Q: What is the target?

A: It is a DUF4252 domain-containing protein from Bacteroidaceae, and the sequence may cover just one domain.

Q: Where is the site, and what are the sequences? I have this for the target: MKKFIRTLLCCLLLLFSTGMYAQKGLQIASVFQKYGNQKGATYVELSKMLSKNWDITHYQSLKLAKAEKALPEIYRCLEADREHAKKIKEVVTDGQIQSGYYQLPPLQNKTNRFILFRLGKKGEATLIYIEGEIDSDDLVTLIFSKD

And this for the starting 67-residue minibinder: MKKYSELSDEEFKEIWDASDEFQKKMVKLAIAYAAEEGPDAEISIRIRTDDIDVQLGAEDLIEIANQ

Backbone model:
């Protein structure tokens, strides 16, 4: 009995380790790479902003004016990347994500990571990836403030 | 890839009109940041559309802020 418990504990520890490594590479990176150069895409990338109160160390965003062909791949990548994420906000209609704001597990240096997604009414879609020493409330203030 | 000095007013309008609301917010934040930090800030923004691929540094963003 004790030998089986030790074996189970070792397996559980390995599962935790593999879970952490599975989150290092993001599937949405392929979306930015594949669709970032296509017609009807608007791609914005920002290197870093080191403010007194927060840091953004990397920002990528992609708007597709006509997202229909890309949506199956976007959703597949988003579902994989958000598996262990905190859902800050999500809107789902008929089983399909209409918008989402997710905080991913941090990098080993405690850099926070976020994914934002939104479908538009005219078939557009926007996907955003943000890294930084910024919490979710400060990010909401920076991005969603009406001023 | 173009430099900021090579963009026309019409190309700027094209970028802005093509951009999502969140993308516009990030560009505005970067402009304000560069204006506060000065020309030595290590900030770079790349914007790519169908016809335009431009990179903006701190000096470019400060110039925009002063217009």
């Amino acid at each position: 009995m004790k030998k089986f418990i030790r074996t189970l504990l070792c397996c559980l520890l390995l599962l935790f380790s593999t879970g952490m490594y599975a989150q290092k590479g993001l599937q949405i990176a392929s979306v930015f790479q594949k669709y970032g150069n296509q017609k009807g895409a608007t791609y914005v990338e920002l290197s870093k902003m080191l403010s007194k109160n927060w840091d953004i160390t990397h920002y990528q965003s992609l708007k597709l004016a006509k997202a229909e062909k890309a949506l199956p791949e976007i959703y597949r990548c988003l579902e994989a990347d958000r598996e262990h994420a905190k859902k800050i906000k999500e809107v789902v209609t008929d089983g399909q994500i209409q918008s989402g704001y997710y905080q991913l597990p941090p990098l080993q240096n405690k850099t926070n990571r976020f994914i934002l997604f939104r479908l538009g009414k005219k078939g557009e879609a926007t996907l955003i990836y943000i890294e930084g020493e910024i919490d979710s409330d400060d990010l909401v203030t920076l991005i969603f403030s009406k001023d | 890839m173009k430099k900021y000095s090579e963009l026309s007013d019409e190309e700027f309008k094209e970028i802005w009109d093509a951009s999502d609301e969140f993308q516009k917010k990030m560009v505005k934040l970067a402009i304000a940041y560069a204006a506060e930090e000065g020309p030595d800030a290590e900030i770079s923004i790349r914007i790519r559309t169908d016809d335009i691929d431009v990179q903006l540094g701190a000096e470019d963003l400060i110039e925009i802020a002063n217009q």

A: The site includes the target's strand from Ala41 to Ser47, the loops around it, neighboring strands, and helical residues Leu142 to Phe144. The binder pairs its first strand with that strand and lays its second helix alongside. All structures and changes in binding here are computed, not measured.

Q: Trial 1 mutates the binder with Gln23Phe in the second helix, Ser44Gln in the first strand and Asp50Tyr in a loop. What happens?

A: It is predicted to bind more weakly, so the start remains the running best. Phe23 still touches target Val44 but cannot make glutamine's hydrogen bonds to target Ser61 and the Thr42 backbone. Tyr50 loses the bond to target Gly40, while Gln44 preserves the strand pairing. The lost polar contacts may explain the decline.

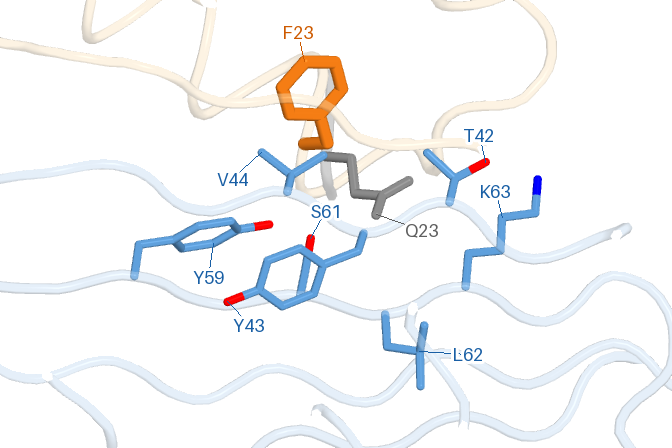
Gln23Phe near target Thr42, Val44 and Ser61, with the old side chain gray, the new one orange and target residues blue. In every panel, a dashed line is a polar contact in that particular model; the text counts only contacts that most of the models share.

Q: What about trial 2, with Met26Tyr in the second helix, Ile43Asp just before the strand, and Ser44His?

A: Predicted binding is much weaker. Tyr26 reaches target Ile130 and Ile143 but gives up methionine's contact with Leu46, perhaps because a rigid ring fits differently. Asp43 largely loses isoleucine's contact with target Met49, and His44's added contact with target Ser47 does not compensate.

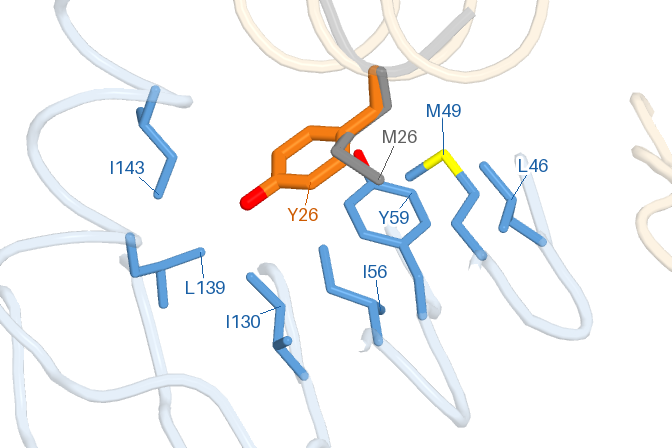
Met26Tyr among target Leu46, Tyr59, Ile130 and Ile143.

Q: And trial 3, Ala30Glu in the second helix with Ile43Gln?

A: This design is predicted to bind more tightly and becomes the running best, carrying both mutations forward. Glu30 rests against target Leu46, which alanine hardly reached, while Gln43 lets go of target Met49. Binder Met26 now meets Met49 instead. Neither mutation can be credited alone.

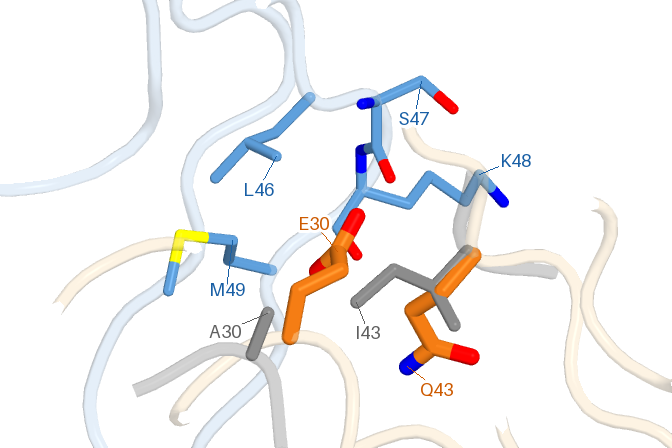
Ile43Gln and Ala30Glu beside target Leu46, Lys48 and Met49.

Q: How does trial 4 fare, with Asp20Ser in the loop before the second helix, Tyr33His in that helix and Ile45Leu in the strand?

A: It is expected to bind more weakly than the running best. Ser20 loses the hydrogen bond to target Thr126. His33 trades tyrosine's contact with target Trp54 for packing and a backbone hydrogen bond at Leu50. Leu45 still touches target Leu46, but binder Met26 no longer does.

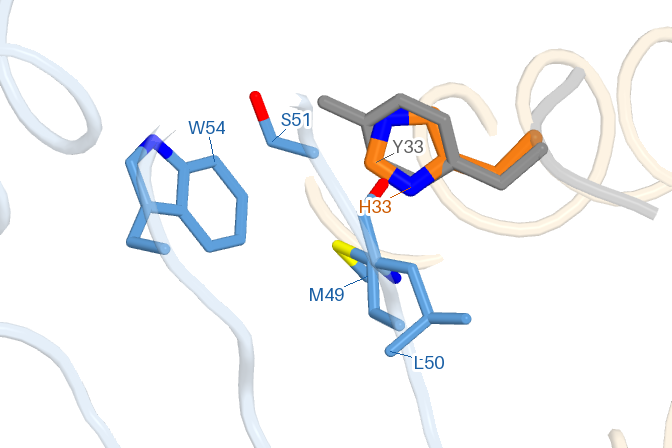
Tyr33His near target Met49, Leu50 and Trp54.

Q: Trial 5 pairs Phe22Thr, in the second helix, with Gln43Val. What follows?

A: Predicted binding is about the same, and the running best stays. Thr22 keeps target Ile143 but loses the ring's contacts with Tyr59 and Ile128. Val43, like glutamine, only grazes the target. The contacts do not explain why losing the ring costs so little.

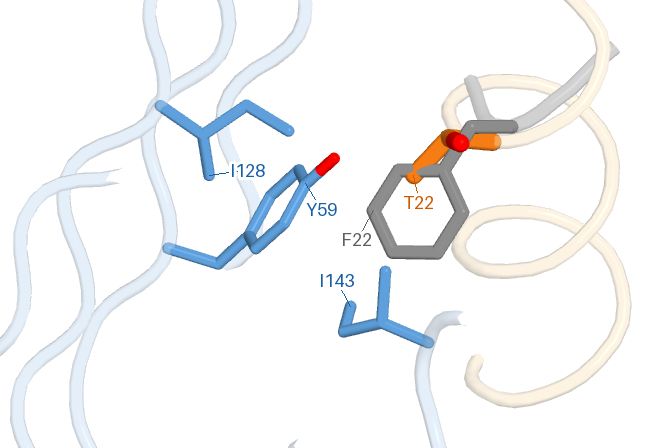
Phe22Thr beside target Tyr59, Ile128 and Ile143.

Q: What do Asp20Leu, Met26Ile and Glu30Arg do in trial 6?

A: The design is predicted to bind much more weakly. Leu20 cannot hydrogen-bond to target Thr126, and the shorter, branched Ile26 loses target Met49, although Arg30 now reaches it. Binder Glu42 also loses its salt bridge to target Lys48. The blame cannot be divided among the mutations.

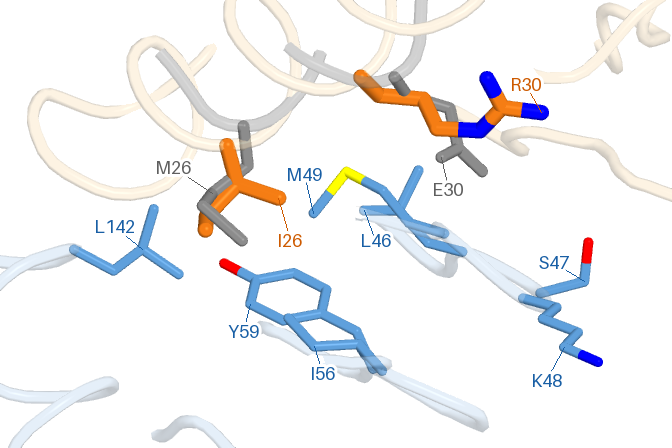
Met26Ile and Glu30Arg near target Leu46, Met49, Tyr59 and Leu142.

Q: What of trial 7, with Ala18Phe in the first helix, Glu42Asp in a loop and Arg46Gly in the strand?

A: Much weaker binding is predicted. Ala18's backbone hydrogen-bonded to target Thr42 and Lys63, whereas Phe18 makes no lasting contact, possibly because the ring lacks room. Asp42 retains the salt bridge to target Lys48. Gly46 still pairs with target Glu45, though glycine tends to destabilize strands.

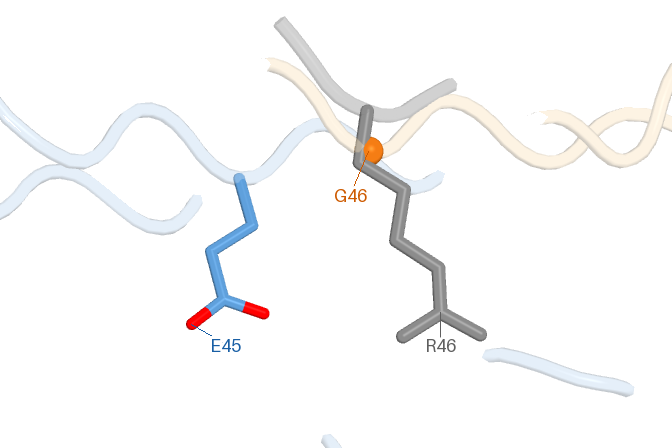
Arg46Gly opposite target Glu45.

Q: Trial 8 applies Asp20Ser and Tyr33His. How does it compare?

A: Predicted binding is essentially unchanged, so neither is kept. Ser20 again loses target Thr126, and His33 again bonds to the target's Leu50 backbone. Trial 4 differs only by Ile45Leu, which points to that mutation as the liability there. Isoleucine's branching generally suits strands better than leucine's.

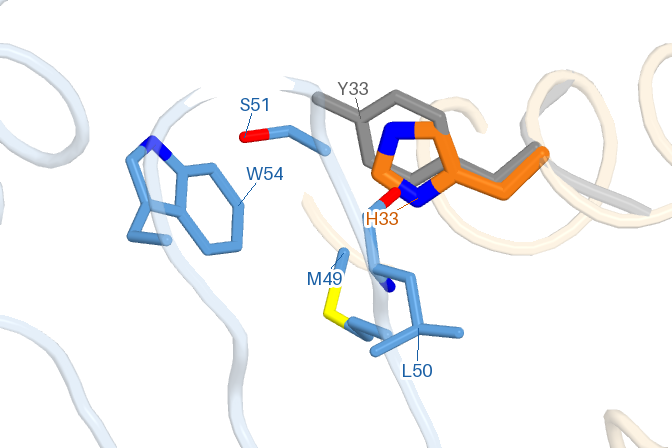
Tyr33His with target Met49, Leu50, Ser51 and Trp54.

Q: In trial 9, what comes of Ile45Asn and Arg48Lys in the strand, plus Asp50Ser?

A: The binder is predicted to hold much more weakly. Asn45 gains a hydrogen bond to target Ser47 but puts a polar group against the greasy Leu46. Lys48 keeps target Asn37 yet loses arginine's bond to Gly36 and its packing against Tyr43. Ser50 gives up target Lys39 and Gly40. Together these probably loosen the strand.

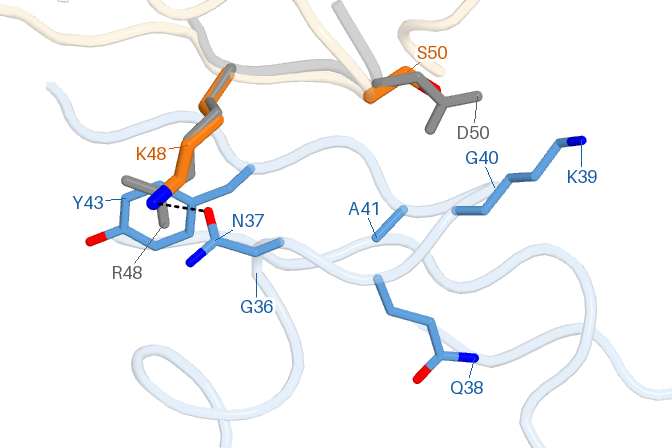
Arg48Lys and Asp50Ser near target Gly36, Asn37, Lys39, Gly40 and Tyr43.

Q: And trial 10, with Phe22Leu and Leu29Val in the second helix, plus Arg46Tyr?

A: This one is modelled to bind much more weakly, and the binder shifts position. Leu22 retains phenylalanine's partners and Tyr46 adds contact with target Tyr43, but the shorter Val29 no longer reaches target Met49. Binder Tyr33 loses Met49 too, and Ala18's hydrogen bonds disappear, suggesting a poorly seated helix.

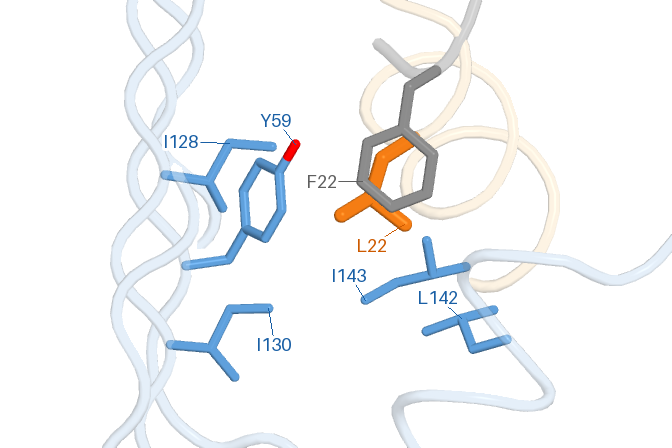
Phe22Leu among target Tyr59, Ile128, Leu142 and Ile143.

Q: What happens with Met26Ile and Ile45Val in trial 11?

A: The prediction is weaker binding. Ile26 keeps target Leu46, Met49 and Tyr59 but loses Leu142, and Val45 meets target Leu46 with a smaller side chain. Both remain hydrophobic, so shape or reach may be what matters.

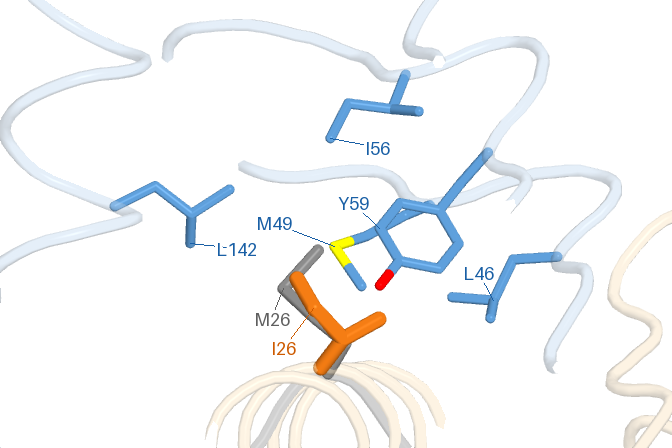
Met26Ile among target Leu46, Met49, Tyr59 and Leu142.

Q: How about Met26Gln with Tyr33Leu in trial 12?

A: It is predicted to bind much more weakly, in a displaced position. Gln26 keeps only target Met49, losing Leu46, Tyr59 and Leu142; a polar amide plausibly suits that hydrophobic patch poorly. Leu33 loses tyrosine's contacts with target Met49 and Trp54.

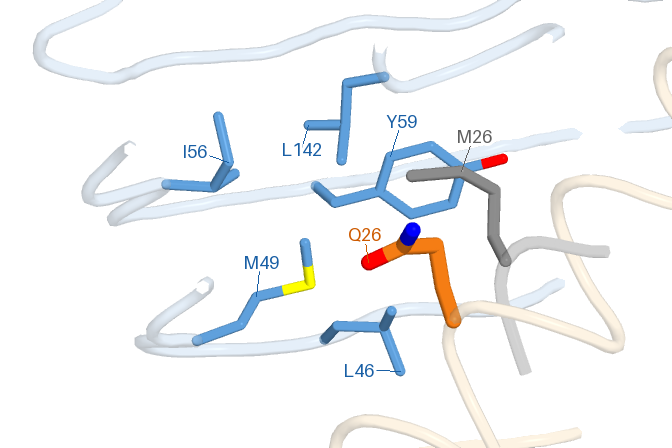
Met26Gln beside target Leu46, Met49, Tyr59 and Leu142.

Q: Trial 13 brings Gln23Thr, Glu42Leu and Gln43Glu. What is the result?

A: Predicted binding weakens. Thr23 hydrogen-bonds to target Tyr59 and Ser61 but misses the Thr42 backbone, and binder Ala18 loses its bonds too. Uncharged Leu42 forfeits the salt bridge to target Lys48. Glu43 gains a backbone bond to target Ser47, evidently too little to make up the difference.

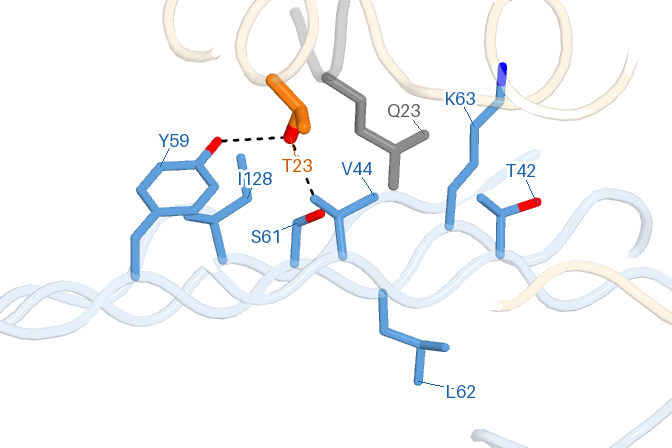
Gln23Thr near target Thr42, Val44, Tyr59 and Ser61.

Q: What about trial 14, Gln23Asn with Thr49Tyr in the loop after the strand?

A: It is expected to bind more weakly. Tyr49 leans on target Thr42, which threonine only brushed. Asn23 bonds to target Tyr59 and Ser61 but, one carbon shorter than glutamine, misses the Thr42 backbone. Every replacement at 23 loses that bond, along with binder Ala18's bond to Thr42, suggesting that glutamine's reach matters.

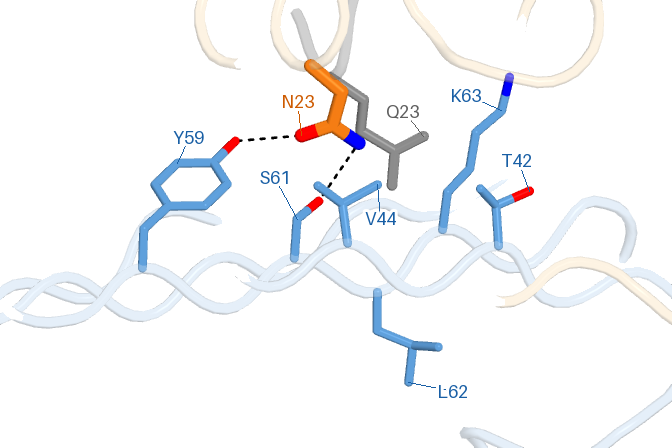
Gln23Asn near target Thr42, Tyr59 and Ser61.

Q: In trial 15, what do Asp17Asn in the first helix, Glu30Ala and Tyr33His do?

A: Tighter binding is predicted, making this the running best, with all three carried forward. His33 keeps target Met49 and swaps Trp54 for Leu50, hydrogen-bonding to its backbone. Ala30 largely releases target Leu46, and position 17 has no stable target contact before or after. Binder Phe22 leaves target Tyr59 and gains Arg118 and Phe144. His33 also appears in trials without a gain, so the credit belongs to the combination.

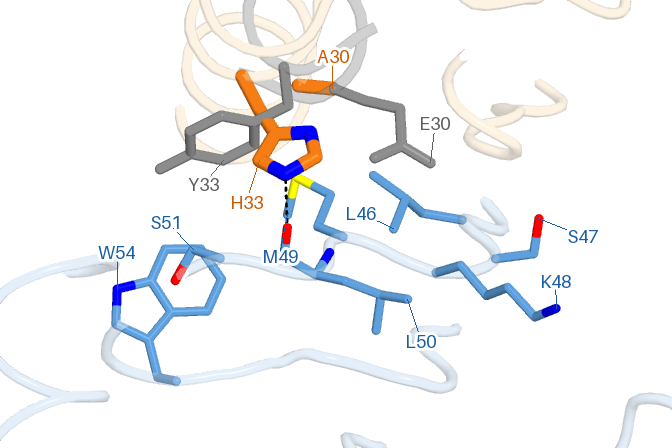
Tyr33His and Glu30Ala near target Leu46, Met49, Leu50 and Trp54.

Q: And trial 16, with Lys28Arg in the second helix and Gln43Val?

A: Predicted binding hardly changes, so neither is adopted. Arg28 forms a salt bridge with target Asp147 where lysine had no steady partner, and Val43 touches target Met49, as glutamine does in the running best. Binder Asp50 loses contact with target Lys39, so gains and losses may cancel.

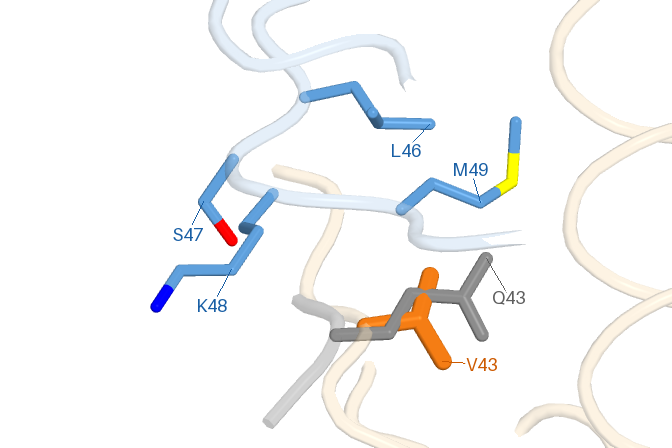
Gln43Val beside target Ser47, Lys48 and Met49.

Q: Which design is best overall?

A: The one from trial 15. It differs from the start by Asp17Asn, Tyr33His and Ile43Gln, and is predicted to bind more tightly, with a confidently modelled interface.

Its sequence is: MKKYSELSDEEFKEIWNASDEFQKKMVKLAIAHAAEEGPDAEQSIRIRTDDIDVQLGAEDLIEIANQ

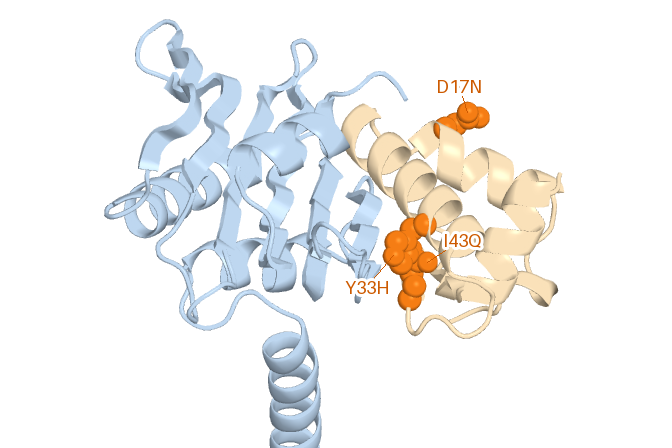
The final complex, with the target pale blue, the binder pale orange and side chains that differ from the start as orange spheres.

Q: What does this target want from a binder?

A: The predictions favor a strand, binder residues 44 to 48, paired with target Tyr43, Glu45 and Ser47. It presents isoleucines at 45 and 47 to target Val44 and Leu46. Arg48 and Asp50 bond to the target loop from Gly36 to Gly40, and an acid at 42 meets target Lys48.

On the helices, they favor a small Ala18 and a long, polar Gln23 bonding to target Thr42, a flexible, hydrophobic Met26 against target Leu46 and Tyr59, and Leu29 against target Met49 and Leu142. At 33, histidine or tyrosine can cover Met49 and bond to the Leu50 backbone. Binder positions 20, 22 and 43 appear more forgiving.

Most of these preferences are inferred from combined mutations. With that caution, the predictions argue against replacing Gln23, Met26 or Ile45, adding bulk at 18, shortening 29, putting glycine in the strand, or removing the polar contacts at 48 and 50.